Editing a nanobody against a type I restriction enzyme R protein domain

The target is a bacterial type I restriction enzyme R protein N-terminal domain-containing protein.

Target sequence: MSNITFARNLVKGKIAETIFAQMLRETKDFTVLEFGYEKIIPELVQQGHDKKNNDIIETLRTAPDFAVINQKTKKVQLVEVKYMRNLNLKYVLEDAVRMSKSWNPSYLFIATLDGFYFDGIDDIINNGGKISMFPAEYANIELQKRYLQILIDFEGKN

Starting nanobody, numbered sequentially along the chain: QVQLVQSGGGLVQAGGSLRLSCAASVRNSRVIRMGWYRQAPGKQRELVADINSLLIPNYADSGKGRFTISRDNAKNTVYLQMNRLKPEDTAVYYCHARVMGYGIEEAWGQGTQVTVSS

Modelled complex:
Amino acid sequence: MSNITFARNLVKGKIAETIFAQMLRETKDFTVLEFGYEKIIPELVQQGHDKKNNDIIETLRTAPDFAVINQKTKKVQLVEVKYMRNLNLKYVLEDAVRMSKSWNPSYLFIATLDGFYFDGIDDIINNGGKISMFPAEYANIELQKRYLQILIDFEGKN
Amino acid sequence: QVQLVQSGGGLVQAGGSLRLSCAASVRNSRVIRMGWYRQAPGKQRELVADINSLLIPNYADSGKGRFTISRDNAKNTVYLQMNRLKPEDTAVYYCHARVMGYGIEEAWGQGTQVTVSS
């Protein structure tokens, strides 16, 4: 993988996170909060505390990207956002298993060029990596279509 | 687990139109993406157009502006409307689908000949 290709994939991951957050905020039905744990690990490394705190660092590395508050039900869900150009059930399963070690219950949202997918990590594990379409009741199909178009446009031709 | 049945195709004069159809027969599976590829003699199979589950189309350059893909999710059927056909569009056209069943699977239709005479 070239350095440009690797950098593009990192940017696509960040675009997927932005799409998730903004799409849900546009519904007015959700509050989307970033965890903010990204600052903790670099600070621990800078201070030389990383070796003595390996278990908490590993836990923080697997933390979901967002806490999402459903304003209708008041349910709070921890959500990890991933980008995959094409859905890969092995990678989905691997991510769910990794998350389950420290962050259960939580949810996985996958942005692909085929659409958006969403499920709880226990359901993903129990179904061998299979993941459901993102529910239209959370964001209607026209809204999902508009936000997916942003990702498709960034990937190139449409 | 997935079968694709194509219809349409045939012989048409340059400037004419054809419509291709492809129905997916699925069991306990979800169709992720459907589309059309084509293969002219001595050439590699190439994408013509595909369409995702949110009905967003993707067109290869060769047919852009002349071809329209559409999809009926309820019938698991994809359509390719081909207008202003050129002799260069002569090829065998194959329906393709990506499907989530036990895993991610791909299926191909039987192929249909499209011949565009000058």

All structures and binding outcomes here come from computed models of the complex, and none has been measured.

The first design puts tyrosine in place of Ile32, a residue in the binder's CDR1 loop that rests against the target's Asp114. Next to the running best, for now the starting nanobody, this variant is predicted to bind far worse. The model finds no reliable placement for it. The aromatic ring may be too bulky for the space beside Asp114, and the edit is dropped.

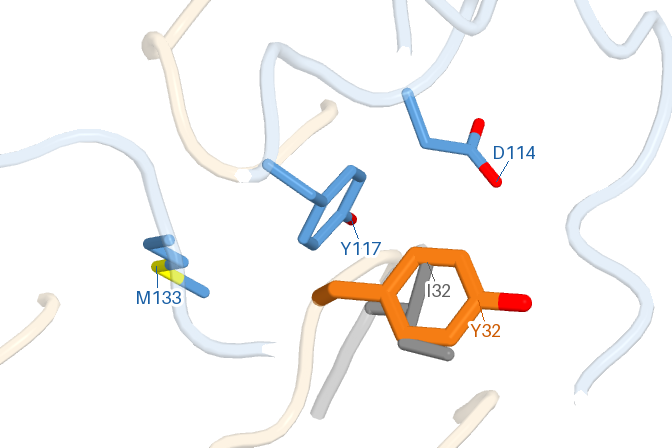
Tyrosine in place of Ile32 near the target's Asp114, Tyr117 and Met133, with the old side chain gray, the new one orange and target residues blue. Dashes in these pictures mark polar contacts in a single prediction; some don't hold up in repeat predictions, and the text doesn't count them.

In CDR2, the next design has phenylalanine in place of Leu54 and leucine in place of Pro57. Leu54 nestles against the target's strand residue Gly115 and helix residues Ile141, Gln144 and Leu148, while Pro57 makes no lasting contact. The binder's predicted grip is greatly loosened, and its position becomes uncertain. The ring could crowd the site, or losing proline could relax the loop, but the pair cannot separate these explanations.

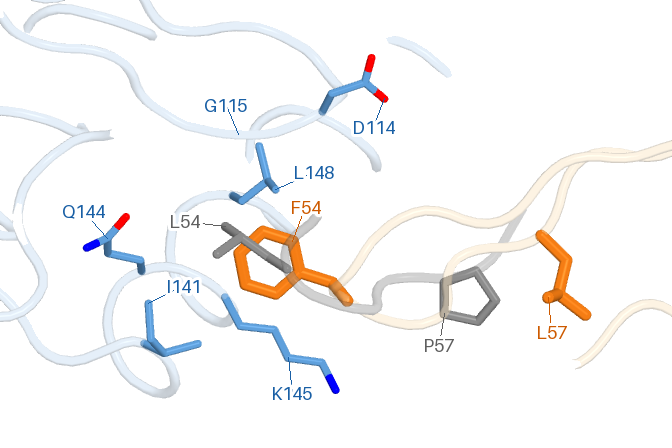
Phenylalanine in place of Leu54 and leucine in place of Pro57, with target residues including Gly115, Ile141 and Leu148.

Swapping in asparagine in place of Leu54, the residue lying between the target's Gly115 and its helix, is expected to leave a much weaker binder. No dependable complex emerges. Asparagine is roughly leucine's shape but polar, so the likely cost is shedding water from an amide to enter a largely nonpolar site.

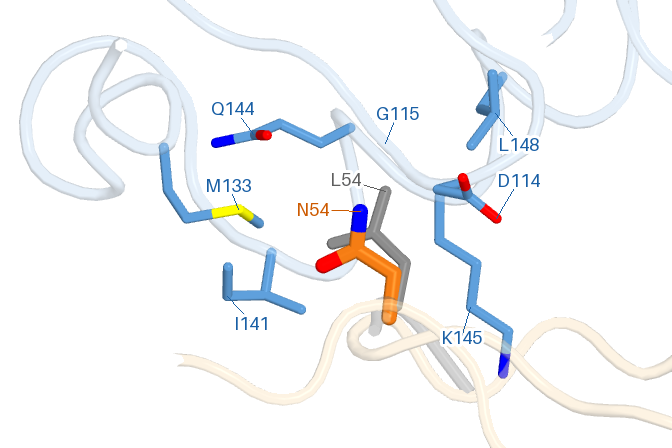
Asparagine in place of Leu54, laid onto the earlier design's pose near the target's Gly115, Ile141 and Leu148.

Back in CDR1, threonine goes in place of Ile32, beside the target's Asp114. This variant is modelled to bind about as well as the running best. Thr32 still leans on Asp114. In CDR3, the binder's Gly101 gains a backbone hydrogen bond with the target's Leu89, and its Tyr102 meets Leu89 and bonds to the backbone of the target's Gly128, while its Ile104 leaves Leu89. Threonine branches at the beta carbon as isoleucine does, which may be why it fits. A tie does not displace the running best, so Ile32 stays.

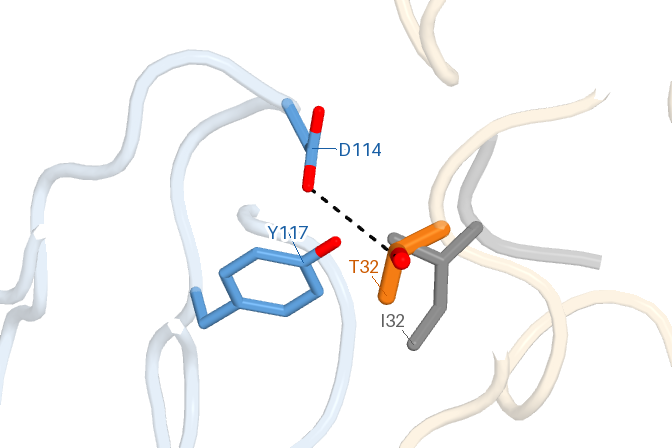
Threonine in place of Ile32, with the target's Asp114 and Tyr117.

The binder is next altered by glutamine in place of Leu54, whose target neighbours include Ile141 and Leu148. Its computed hold slackens sharply, and no convincing arrangement is found. Glutamine reaches farther than asparagine, but probably brings the same problem of a polar tip among hydrocarbon side chains.

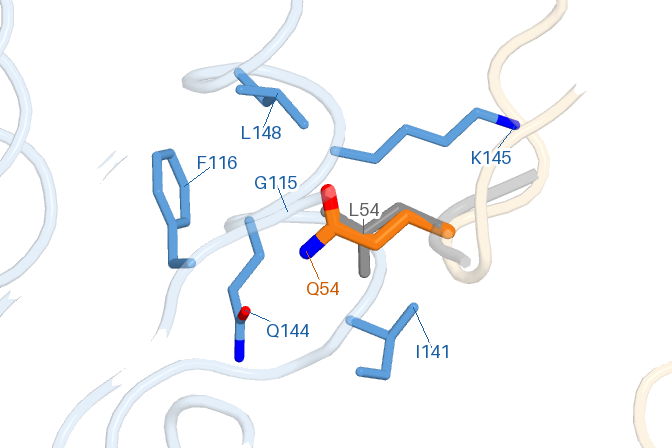
Glutamine in place of Leu54, laid onto the earlier design's pose near the target's Gly115, Ile141 and Leu148.

Another CDR2 design brings histidine in place of Leu55, which only grazes the target's Lys145, and arginine in place of Pro57, which has no regular partner. The swap is predicted to leave a far weaker binder, with no settled position on the target. The old contacts do little to explain this. A changed loop shape or positive charge near Lys145 could contribute.

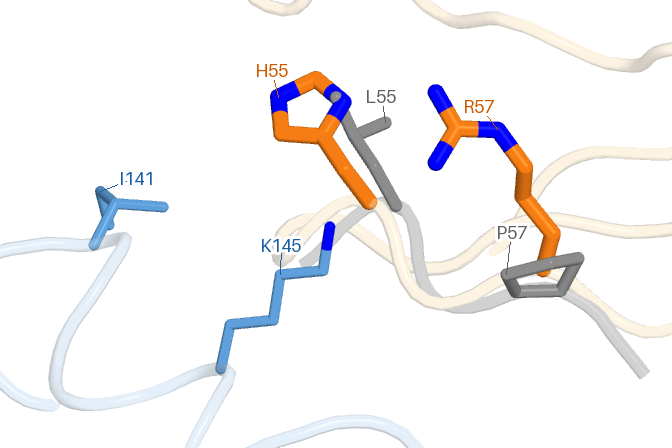
Histidine in place of Leu55 and arginine in place of Pro57, with the target's Ile141 and Lys145.

Isoleucine in place of Pro57 changes only this CDR2 residue, which stands clear of the target. Next to the running best, the variant is predicted to bind worse. Ile57 finds no steady partner either, but the binder's Ser53 loses its backbone-to-backbone hydrogen bond with the target's Asp114. Proline restricts backbone rotation, so it may serve by holding the loop in shape. A residue can matter without touching the target.

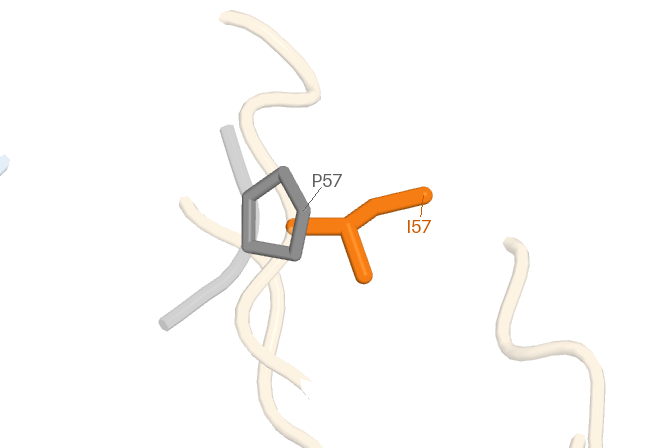
Isoleucine in place of Pro57, with no target residue close enough to draw.

Alanine in place of Leu54 shortens the side chain that spans the target's Gly115, Ile141, Gln144 and Leu148. The modelled grip is greatly loosened, and the binder cannot be placed with confidence. Alanine is nonpolar too, so the site seems to need leucine's volume as well as its oily character.

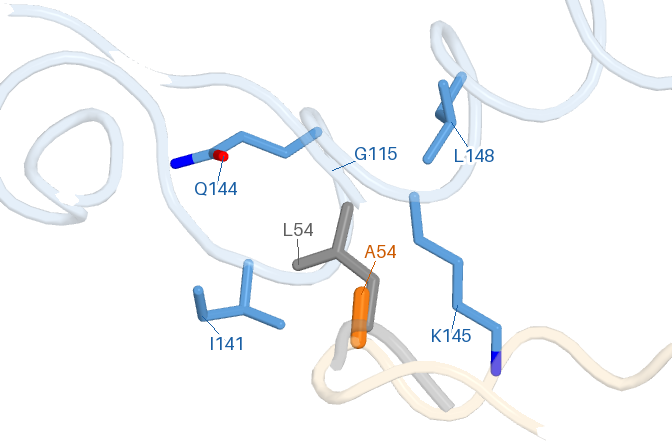
Alanine in place of Leu54, laid onto the earlier design's pose near the target's Gly115, Ile141 and Leu148.

The following design combines leucine in place of Pro57 with serine in place of Asn58, two binder residues with no consistent target contact. Swapping these in is expected to weaken binding severely, and the model offers no trustworthy complex. This fits a structural role for Pro57, although the serine may share the responsibility.

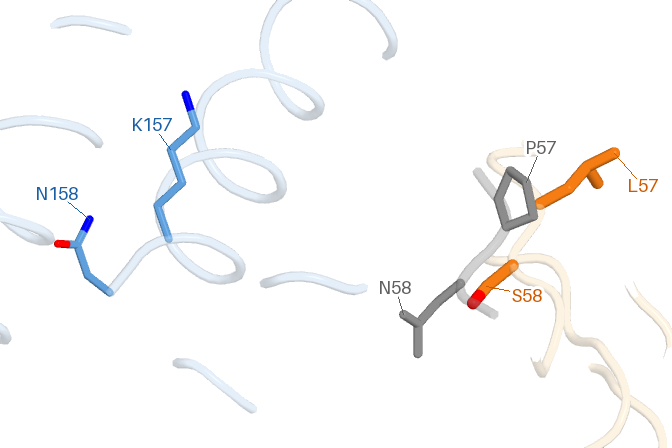
Leucine in place of Pro57 and serine in place of Asn58, with the target's Lys157 and Asn158.

In CDR3, leucine in place of Ile104 reshapes a side chain that lies against the target's Leu89. The variant is computed to bind about as well as the running best. Leu104 reaches both Leu87 and Leu89 of the target, but the binder's Met100 lets go of Leu89 and its Ser53 loses the backbone-to-backbone bond with the target's Asp114. Gains and losses appear to cancel, and Ile104 is retained.

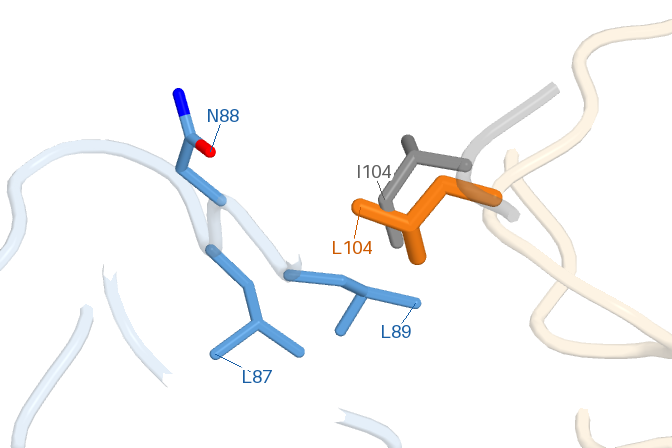
Leucine in place of Ile104, with the target's Leu87, Asn88 and Leu89.

The binder now receives asparagine in place of Ile32, next to the target's Asp114, and threonine in place of Tyr59, which has no steady contact. Its predicted hold becomes much looser. Yet Asn32 keeps the Asp114 contact and adds a hydrogen bond to the target's Tyr117. The binder's Arg30 gains contacts with the target's Ile131 and Ser132, and its Gly101 bonds to the target's Leu89 as its Ile104 pulls away. Thr59 remains uninvolved. These contacts do not explain the decline, a reminder that extra hydrogen bonds need not make a better design.

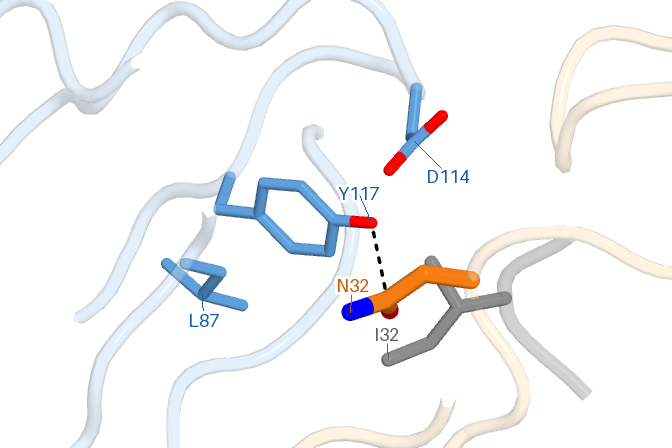
Asparagine in place of Ile32, with the target's Leu87, Asp114 and Tyr117.

Glutamine in place of Arg33 changes a CDR1 residue that lies against the target's Asp114, forms a salt bridge with it and hydrogen bonds to the backbone of the target's Leu113. The swap is predicted to leave a far weaker binder, whose placement is unresolved. Glutamine can donate hydrogen bonds, but it is shorter and neutral, so losing the charge pair is the likely cause.

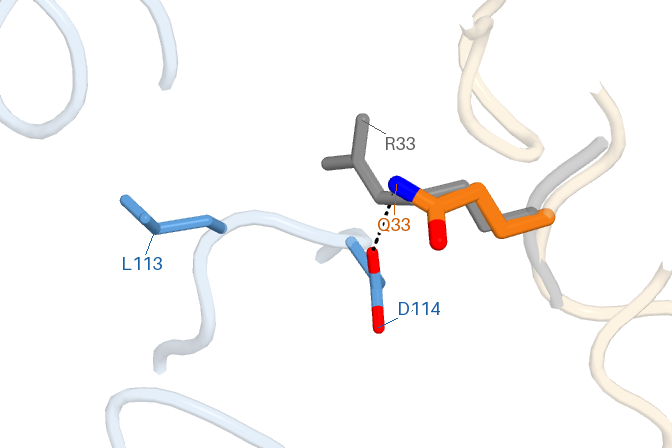
Glutamine in place of Arg33, with the target's Leu113 and Asp114.

The next design has arginine in place of Leu55, which brushes the target's Lys145, and aspartate in place of Arg98. That CDR3 arginine hydrogen bonds to the target's Asn86 and forms its own salt bridge with Asp114. Against the running best, the variant is modelled to bind far worse, with no credible docked arrangement. Each edit could bring like charges together, Arg55 with Lys145 and Asp98 with Asp114, so neither can be singled out.

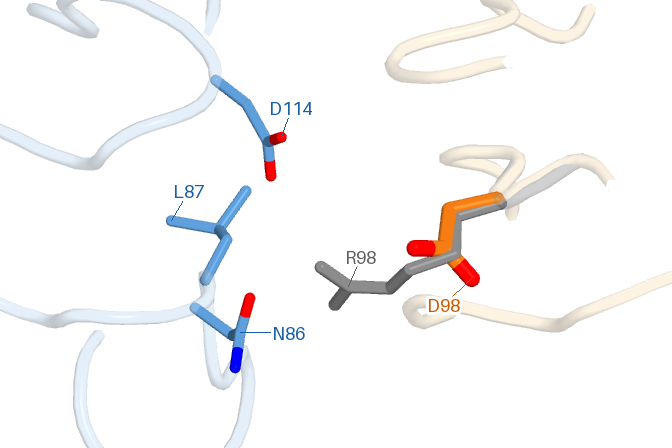
Aspartate in place of Arg98, laid onto the earlier design's pose near the target's Asn86, Leu87 and Asp114.

Tryptophan in place of Leu54 puts the largest side chain between the target's Gly115 and helix residues Ile141, Gln144 and Leu148. The computed grip is drastically loosened, and the binder's position is left in doubt. The rigid double ring probably overfills the space, as phenylalanine may have done.

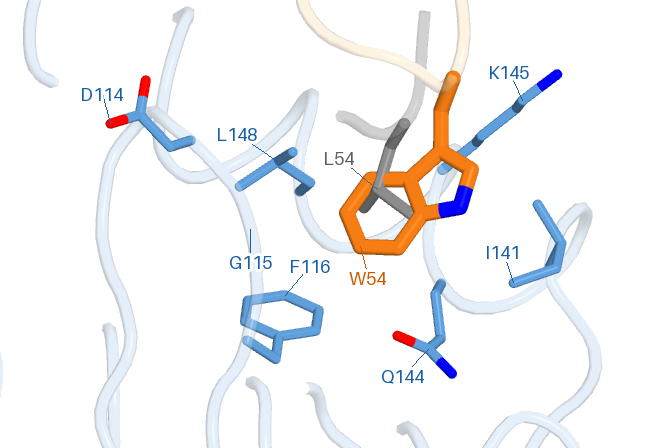
Tryptophan in place of Leu54, with target residues including Gly115, Ile141, Gln144 and Leu148.

Lysine in place of Tyr102 changes a CDR3 residue that only skims the target's Leu89. Swapping it in is predicted to leave a stronger binder. Lys102 makes just glancing contact with the target's Leu89 and Lys130, which does not account for the gain. A flexible, water-loving side chain may simply suit the rim of the interface. This design becomes the running best, and Lys102 is carried forward.

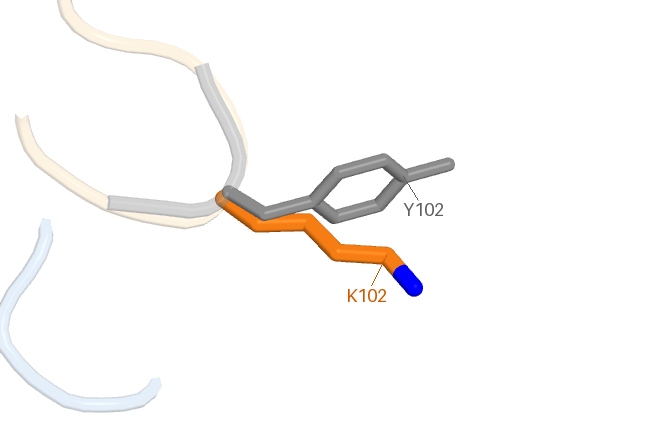
Lysine in place of Tyr102, with no target residue close enough to draw.

Onto that design go isoleucine in place of Arg30 and glycine in place of Ser53. Here Arg30 hydrogen bonds to the backbone of the target's Ile131, and Ser53 bonds to that of Asp114 through both backbone and side chain. Next to the running best, this variant is predicted to bind better. Ile30 settles against the target's Ser132 and Met133, and Gly53 keeps the backbone-to-backbone bond. The binder's Asn28 picks up a bond to the target's Lys130 while its Gly101 loses one. Its Leu54 also reaches the target's Phe116, and its Met100 the target's Ile131. Isoleucine plausibly suits the nonpolar methionine, and glycine may let CDR2 sit closer, but neither was tried alone. Both are carried forward in the new running best.

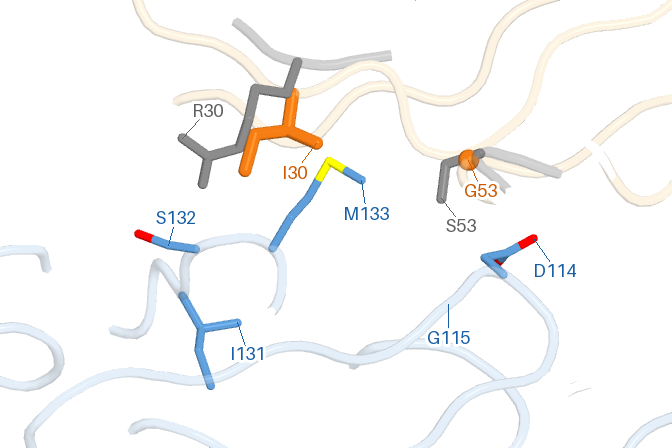
Isoleucine in place of Arg30 and glycine in place of Ser53, with target residues including Asp114, Ser132 and Met133.

The binder is then altered by proline in place of Leu54, which now touches the target's Gly115, Phe116, Ile141, Gln144 and Leu148. Its modelled hold is greatly loosened. Pro54 keeps Gly115 and Leu148 and meets the target's Lys145, but loses the others, with the binder's Leu55 taking over Ile141. The binder's Gly53 also loses its backbone bond to the target's Asp114. The short ring probably underfills the site and distorts the neighbouring backbone.

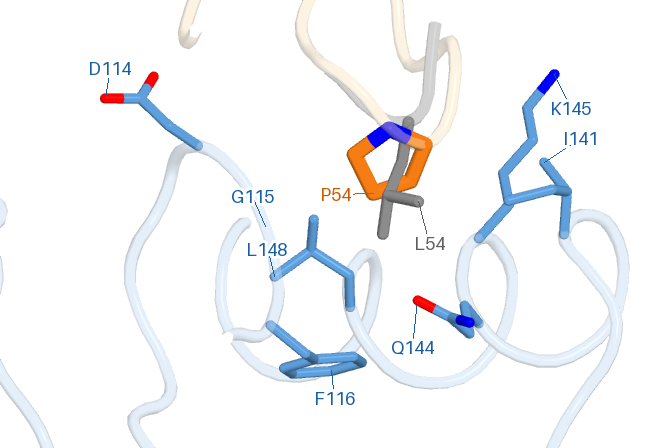
Proline in place of Leu54, with target residues including Asp114, Gly115, Lys145 and Leu148.

Another design pairs aspartate in place of Leu55 with arginine in place of Lys102, residues that lightly touch the target's Lys145 and Leu89 respectively. The swap is expected to leave about as good a binder. Both contacts stay faint, with no salt bridge from Asp55. The binder's Leu54 trades the target's Phe116 for Lys145, and its Ile30 loses the target's Ser132. These peripheral positions seem to tolerate this pair of edits, but neither is kept.

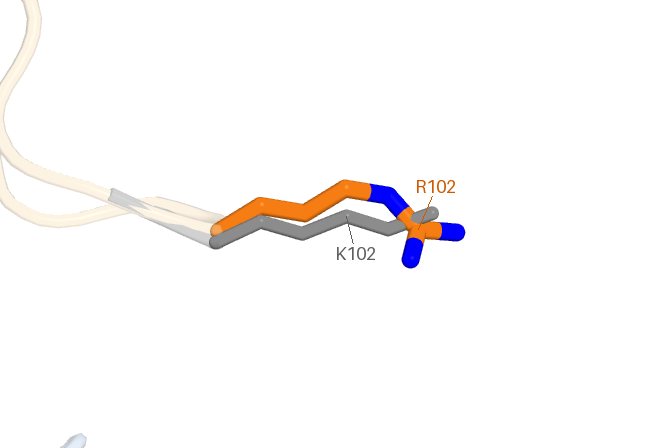
Arginine in place of Lys102, with no target residue close enough to draw.

The best design overall has isoleucine in place of Arg30, glycine in place of Ser53 and lysine in place of Tyr102. It is predicted to bind far better than the starting nanobody, and its interface is modelled with confidence.

Final sequence: QVQLVQSGGGLVQAGGSLRLSCAASVRNSIVIRMGWYRQAPGKQRELVADINGLLIPNYADSGKGRFTISRDNAKNTVYLQMNRLKPEDTAVYYCHARVMGKGIEEAWGQGTQVTVSS

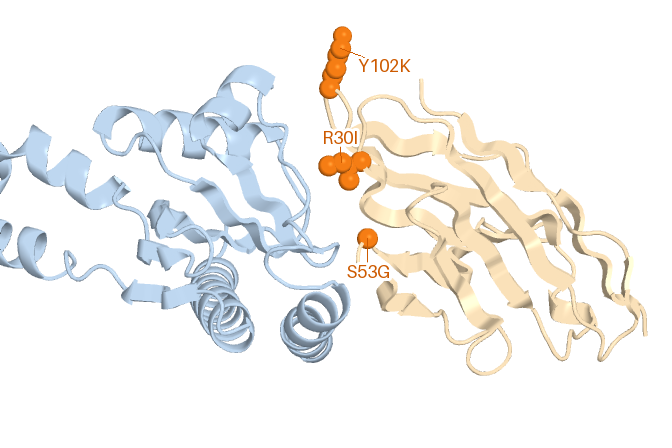
The whole final complex, with the target pale blue, the binder pale orange and side chains that differ from the start as orange spheres.

The predictions favor a binder built around the target's Asp114. The binder's Arg33 supplies the positive charge, Asn52 and the backbone of Gly53 hydrogen bond to the target's main chain there, and a compact, beta-branched isoleucine or threonine fits at binder position 32. The binder's Arg98 bonds to the target's nearby Asn86 and is best kept, though it was changed only in a pair.

They also favor medium-sized nonpolar side chains around that centre. Binder position 54 wants leucine between the target's strand and helix, with Ile56, never edited, lying along the same helix. The binder's Met100, also unedited, and isoleucine or leucine at 104 cover the target's Leu87 and Leu89 patch, while its Ile30, favored together with Gly53, covers the target's Met133. At the rim, binder position 102 does better with lysine than tyrosine. The changes to avoid are smaller, polar or aromatic residues at binder position 54, a bulky ring at 32, loss of the charge at 33, and replacement of Pro57, which appears to support CDR2 without touching the target.